# Side-chain swaps in a minibinder against acyl carrier protein

The target was acyl carrier protein from the Burkholderia cepacia complex.

Target sequence: MNRKQIIFDVVRQVSSESTHTDTHVRIAPESLLYQDLGLDSLKMVEVFVELERKLGVTMDESLILDLTTFHDLLSAFGEN

Starting binder sequence: SEIQNILKLVRKHRAPEVMRYAKFLFKHAIIQMAKDAGIPLDEKAFKDYVDNIDADELEELTEFFAQ

All structures and binding outcomes here were computed, and none was measured.

## The binder's helices

The first variant combined K to S at position 8, L to F at position 9, E to V at position 17 and Y to F at position 21. In the prediction, these swaps seemed to hurt binding relative to the parent sequence, meaning the best design so far, which was kept until a variant improved on it. On the binder's second helix, F21 retained the contacts of Y21 but lacked the hydroxyl that had hydrogen-bonded to target E52. On the first helix, S8 let go of target L42, and E2 lost its hydrogen bond to target S41. No single swap could be blamed.

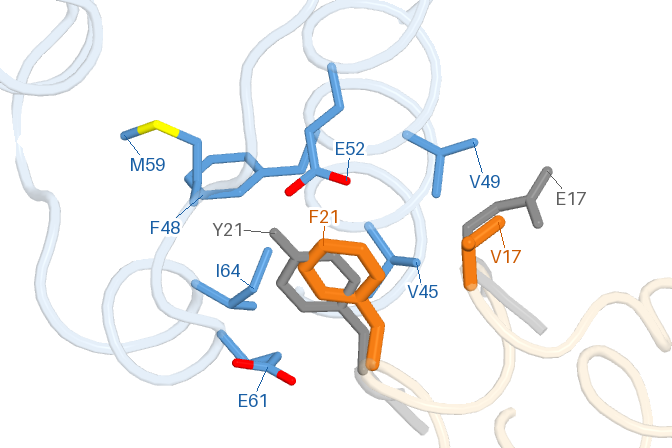
Y to F at position 21 and E to V at position 17 near target F48, V49 and E52, with old side chains gray, new ones orange and target residues blue. In every panel, a dashed line is a polar contact in that particular model; the discussion ignores those that don't recur across predictions.

Assuming the binder acquired E to A at position 60, the complex was predicted to be about as stable as before. This site on the fourth helix made no lasting contact with the target in either form, and the swap was not kept.

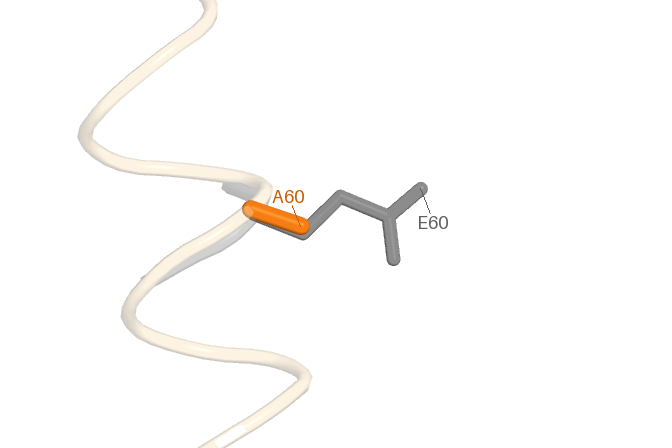
E to A at position 60, with no target residue near enough to draw.

There was reason to expect that R to A at position 20 made binding weaker. From the second helix, R20 had formed salt bridges with target E52 and E61 and a hydrogen bond to the backbone of target M59. Alanine still touched E61 but offered neither charge nor a side-chain donor, which suggested that this acidic patch needed a positive partner.

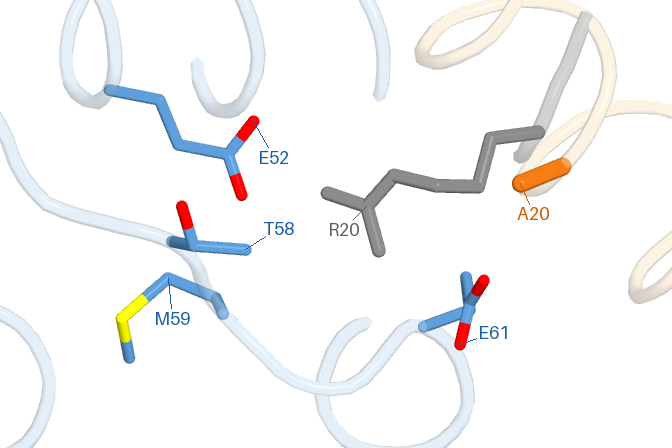
R to A at position 20, beside target E52, M59 and E61.

## Around the target's hydrophobic patch

Swapping L to M at position 25 seemed to hurt modelled binding. On the second helix, leucine had rested against target L65, whereas methionine lay against target S41 and V45. Binder E2 and K8 also lost their contacts, so the longer, more flexible side chain may have disturbed the seating of the first helix.

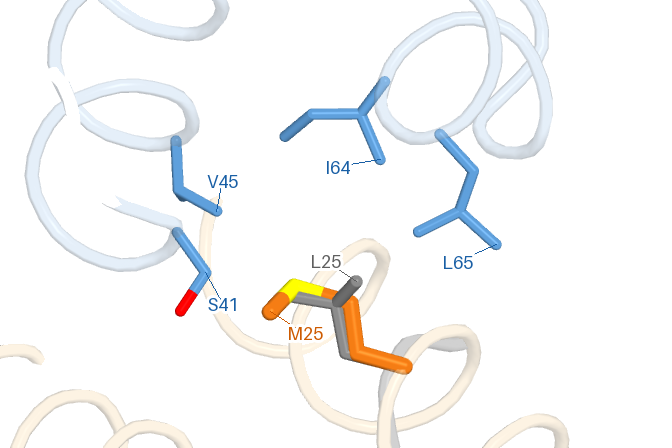
L to M at position 25, among target S41, V45, I64 and L65.

With E to Q at position 2, V to A at position 18, R to K at position 20 and Y to E at position 21, the complex was predicted to be far less stable. The binder could not be placed reliably, leaving its new contacts unknown. One plausible cost was putting a negative charge where binder Y21 had covered target V45, F48 and I64, close to the acidic patch, although the other swaps could have contributed.

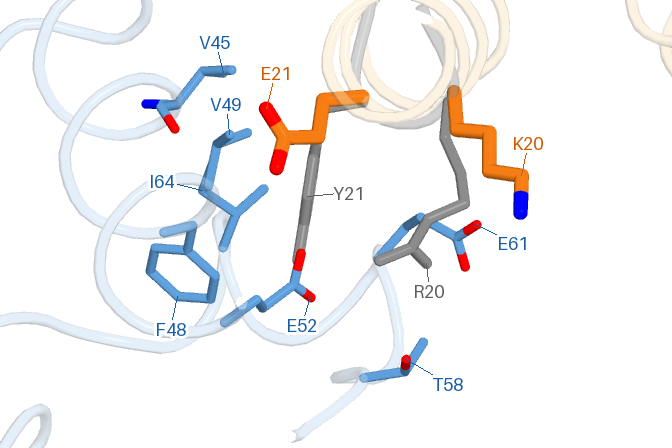
Y to E at position 21 and R to K at position 20, laid onto the parent sequence's pose near target F48, E52 and E61.

There were grounds to expect much weaker binding from L to V at position 25. Valine gave up leucine's contact with target L65 and only grazed target S41, V45 and I64, while binder K8 and R20 lost packing too. Since both a longer and a shorter hydrophobic residue had fared worse, shape appeared to matter here as well as hydrophobicity.

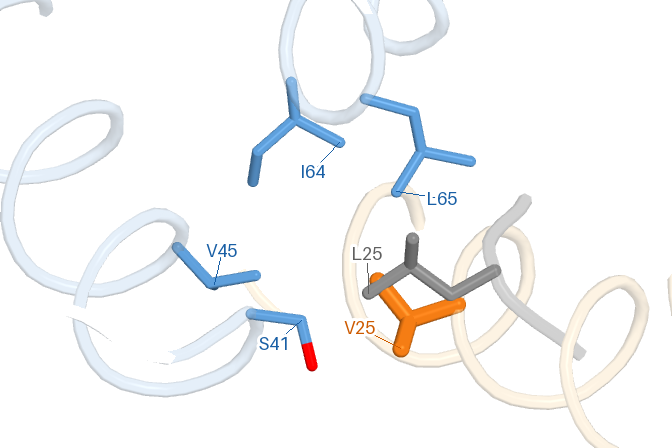
L to V at position 25, with target S41, V45, I64 and L65.

The swap of Y to K at position 21 appeared to harm predicted binding. Lysine kept much of the packing and formed a salt bridge with target E52, but binder R20 lost its own bonds to E52 and the target M59 backbone. The new salt bridge may simply have displaced a more useful arrangement.

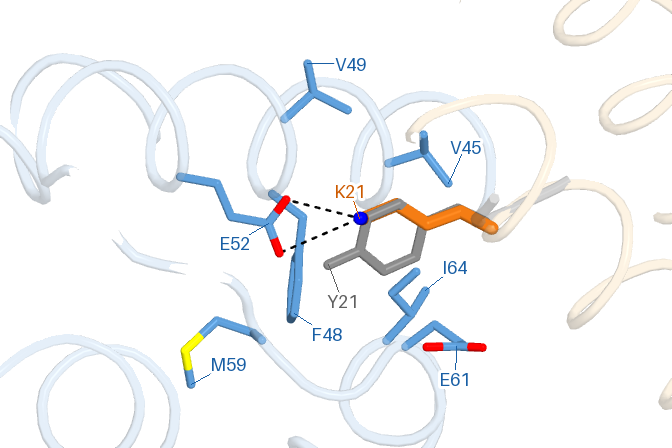
Y to K at position 21, near target F48, E52, M59 and E61.

## The first helix and the adjoining loop

If the binder took on K to A at position 8, the complex was expected to remain about as stable. Alanine lost the lysine's contact with target L42, suggesting that this first-helix contact contributed little. The parent sequence kept K8.

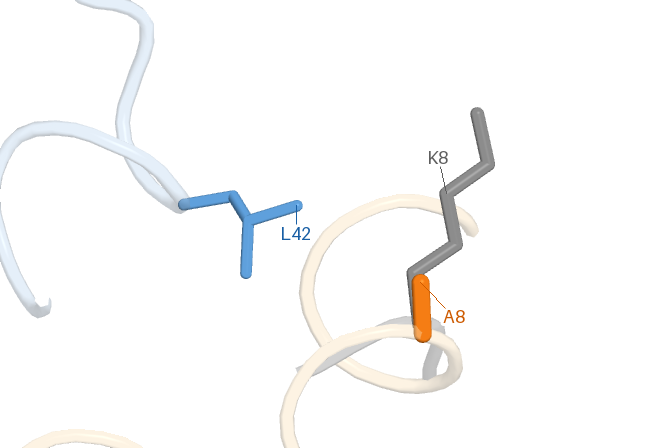
K to A at position 8, beside target L42.

There was reason to expect that H to Y at position 13 made binding stronger. In the loop after the first helix, histidine had only brushed target E46. Tyrosine lay against that glutamate and hydrogen-bonded to it, probably because its greater reach brought a donor within range. This variant became the parent sequence.

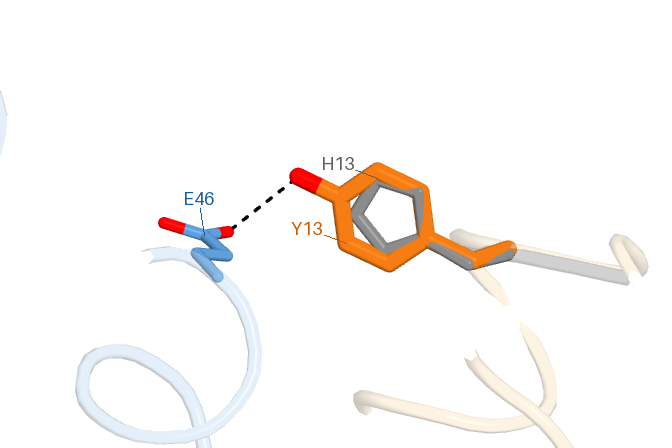
H to Y at position 13, beside target E46.

Changing N to Q at position 5 seemed not to matter for computed binding. Both amides made only glancing contact from the first helix with target D40, S41 and L42, and the swap was not adopted.

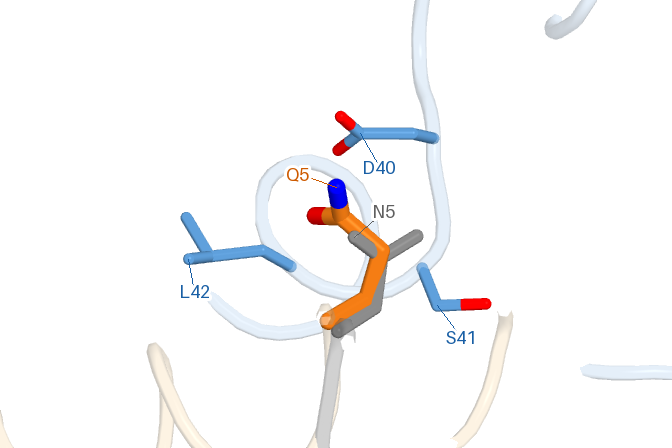
N to Q at position 5, near target D40, S41 and L42.

## The second helix and its neighbours

Given E to Y at position 17 and R to E at position 20, the complex was predicted to be far less stable. No dependable bound arrangement emerged. Reversing the charge at binder position 20 probably turned attraction to target E52 and E61 into repulsion, though its effect was not separated from that of the tyrosine.

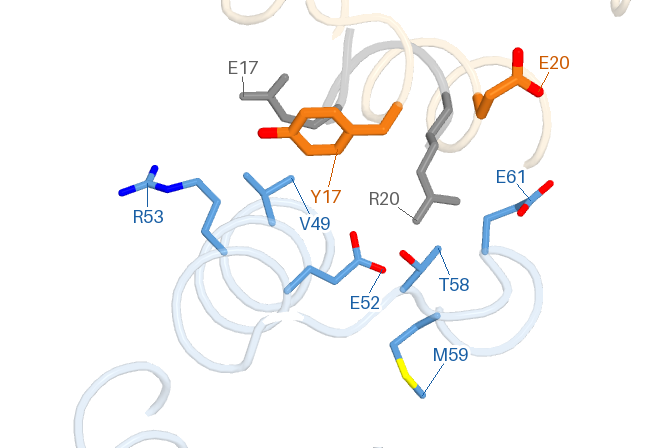
R to E at position 20 and E to Y at position 17, with target V49, E52 and E61.

Stronger binding was to be expected from V to Y at position 18 together with Y to L at position 21. Binder Y18 reached target V45 as well as V49, which valine had already touched. The smaller L21 stayed against target V45, F48 and E61 but gave up the rest of tyrosine's contacts, including the hydrogen bond to target E52. Moving the bulky ring about a helical turn may have improved the fit, and both swaps entered the parent sequence.

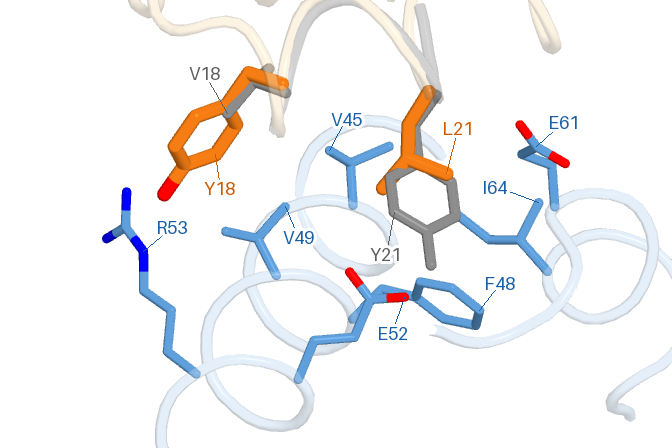
Y to L at position 21 and V to Y at position 18, facing target V45, F48 and V49.

The next variant carried E to R at position 2, L to A at position 9, F to Y at position 24 and L to I at position 25, which together seemed to hurt predicted binding badly. Binder R2 lost the hydrogen bond to target S41, and A9 scarcely reached target L42, where leucine had covered both L42 and V45. Binder Y24 kept the old ring's partners and I25 gained some, making the first-helix losses the likelier, though unproven, cause.

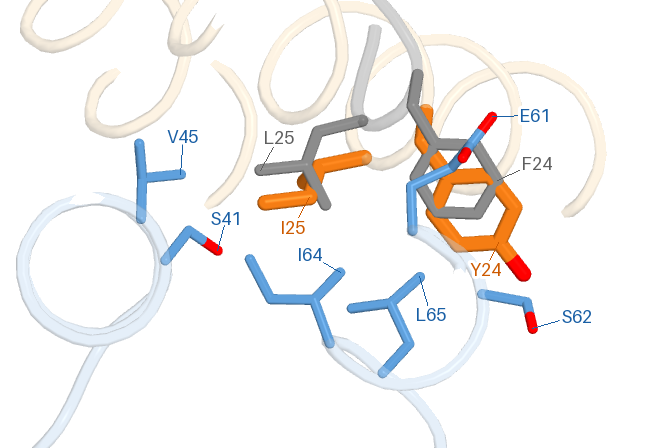
F to Y at position 24 and L to I at position 25, near target S41, E61, I64 and L65.

Assuming the binder acquired K to D at position 12 and R to Q at position 20, the modelled complex was much less stable. On the first helix, D12 lost lysine's salt bridge to target E46. On the second, Q20 managed only a hydrogen bond to target E61 in place of arginine's network. Both swaps removed positive charge facing acidic residues, and either could have been costly.

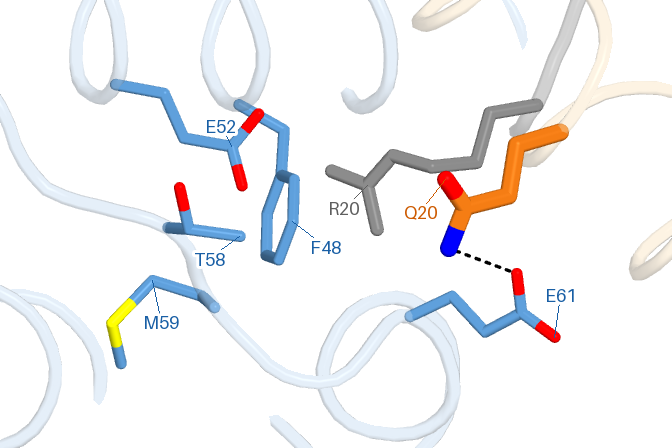
R to Q at position 20, beside target E52, M59 and E61.

There was reason to expect that E to L at position 17 made binding far weaker. Leucine kept the contact with target V49 and added one with target E52, while binder L21 came away from target F48. These modest changes did not explain so large a drop.

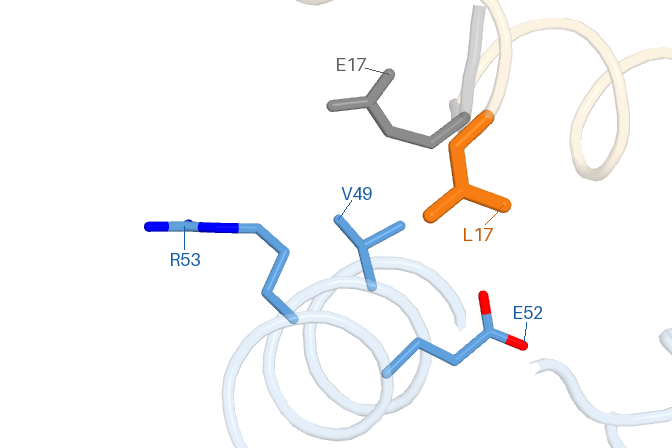
E to L at position 17, near target V49, E52 and R53.

Combining N to Q at position 5, E to R at position 17, F to V at position 24 and H to D at position 28 seemed to help predicted binding. Binder R17 formed salt bridges with target E52 and E61 and a hydrogen bond to the target M59 backbone, taking over part of the role of binder R20, which still paired with E61. Binder Q5 settled against target D40, V24 retained target E61 and L65 but lost S62 and I64, and D28 stayed against target L65. The extra arginine at the acidic patch offered a plausible explanation, but the swaps were tested, and carried into the parent sequence, as a group.

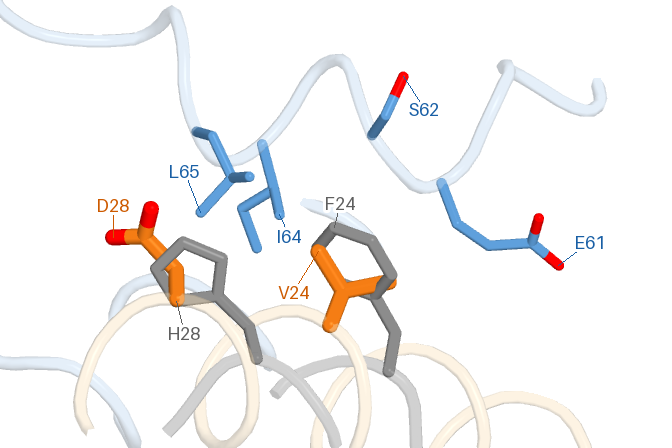
F to V at position 24 and H to D at position 28, with target E61, S62, I64 and L65.

## Polar contacts around target S41 and E52

With E to Y at position 2, the complex was expected to be far less stable. Near the start of the first helix, glutamate had hydrogen-bonded to target S41, whereas tyrosine leaned on target L42 instead. The added packing apparently could not replace a polar contact that may have held this end of the helix in place.

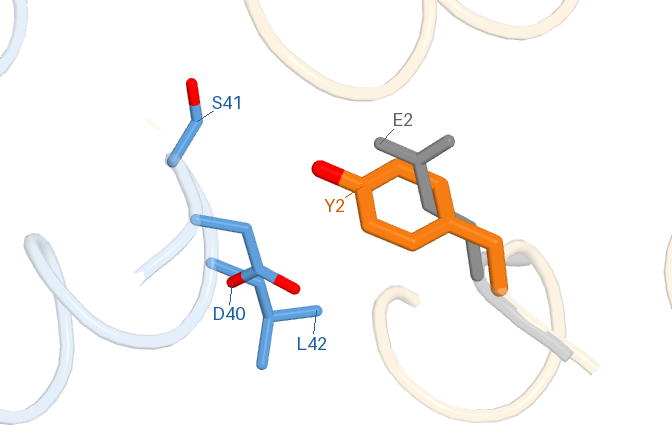
E to Y at position 2 near target D40, S41 and L42, with the old binder laid onto the new pose.

There was cause to expect much weaker binding from E to D at position 2, Q to H at position 5, Y to L at position 13 and R to E at position 20. The prediction gave no trustworthy placement of the binder. The replaced residues had engaged target S41, D40, E46 and E61, respectively, so several parts of the interface were put at risk at once.

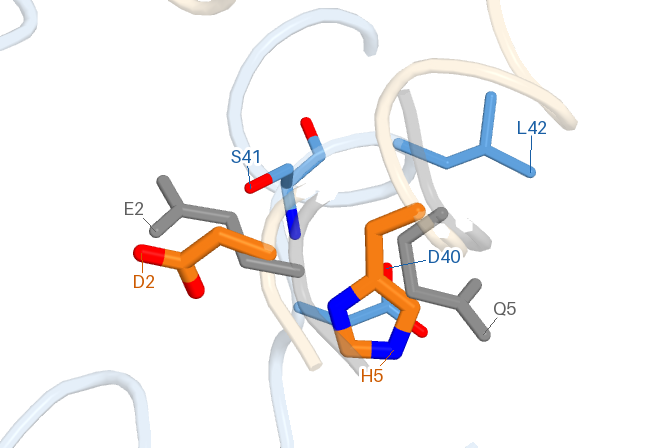
Q to H at position 5 and E to D at position 2, laid onto the parent sequence's pose beside target D40, S41 and L42.

Swapping R to D at position 17 seemed to hurt computed binding. Aspartate formed a salt bridge with target R53 but abandoned target E52, E61 and M59. Binder R20 resumed its bonds to E52 and the M59 backbone while losing its packing against E61. The acidic patch thus appeared better served with arginine at both positions.

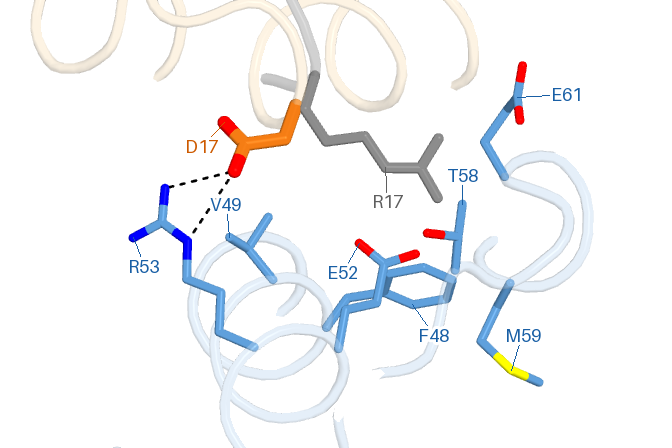
R to D at position 17, among target E52, R53, M59 and E61.

## The interface as a whole

The best design overall was predicted to bind far better than the starting one. It carried N to Q at position 5, H to Y at position 13, E to R at position 17, V to Y at position 18, Y to L at position 21, F to V at position 24 and H to D at position 28.

Final binder sequence: SEIQQILKLVRKYRAPRYMRLAKVLFKDAIIQMAKDAGIPLDEKAFKDYVDNIDADELEELTEFFAQ

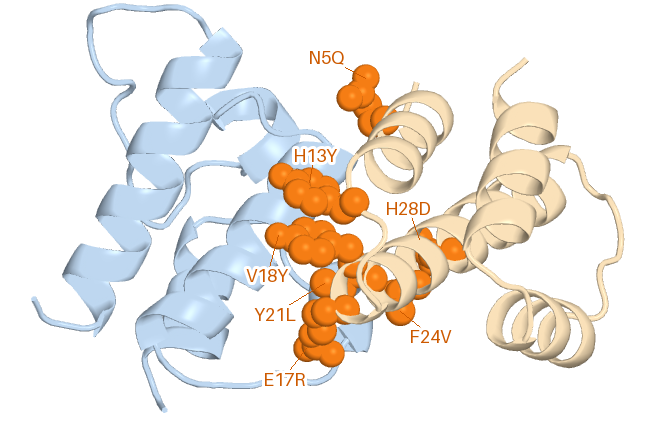
The whole final complex, with the target pale blue, the binder pale orange and the side chains that differ from the start as orange spheres.

The predictions favored a binder with a closely fitted hydrophobic centre. Binder L9, Y18 and L21 together covered target L42, V45, F48, V49 and I64, with Y18 and L21 supported only as a pair. Position 25 did best as leucine. Binder V24 and D28 met target L65, and Q5 met target D40, though none showed a benefit of its own.

Around that centre, the predictions favored positive charges and hydrogen-bond partners: arginines at binder positions 17 and 20 for the target's E52 and E61 patch, lysine at 12 and tyrosine at 13 for target E46, and glutamate at 2 for target S41. Binder positions 8 and 60 tolerated alanine. The single swaps to avoid were tyrosine at 2, leucine or aspartate at 17, alanine at 20, lysine at 21, and methionine or valine at 25. Every combination that put an acidic residue at binder position 12, 20 or 21, facing the target's own glutamates, was also predicted to bind far more weakly.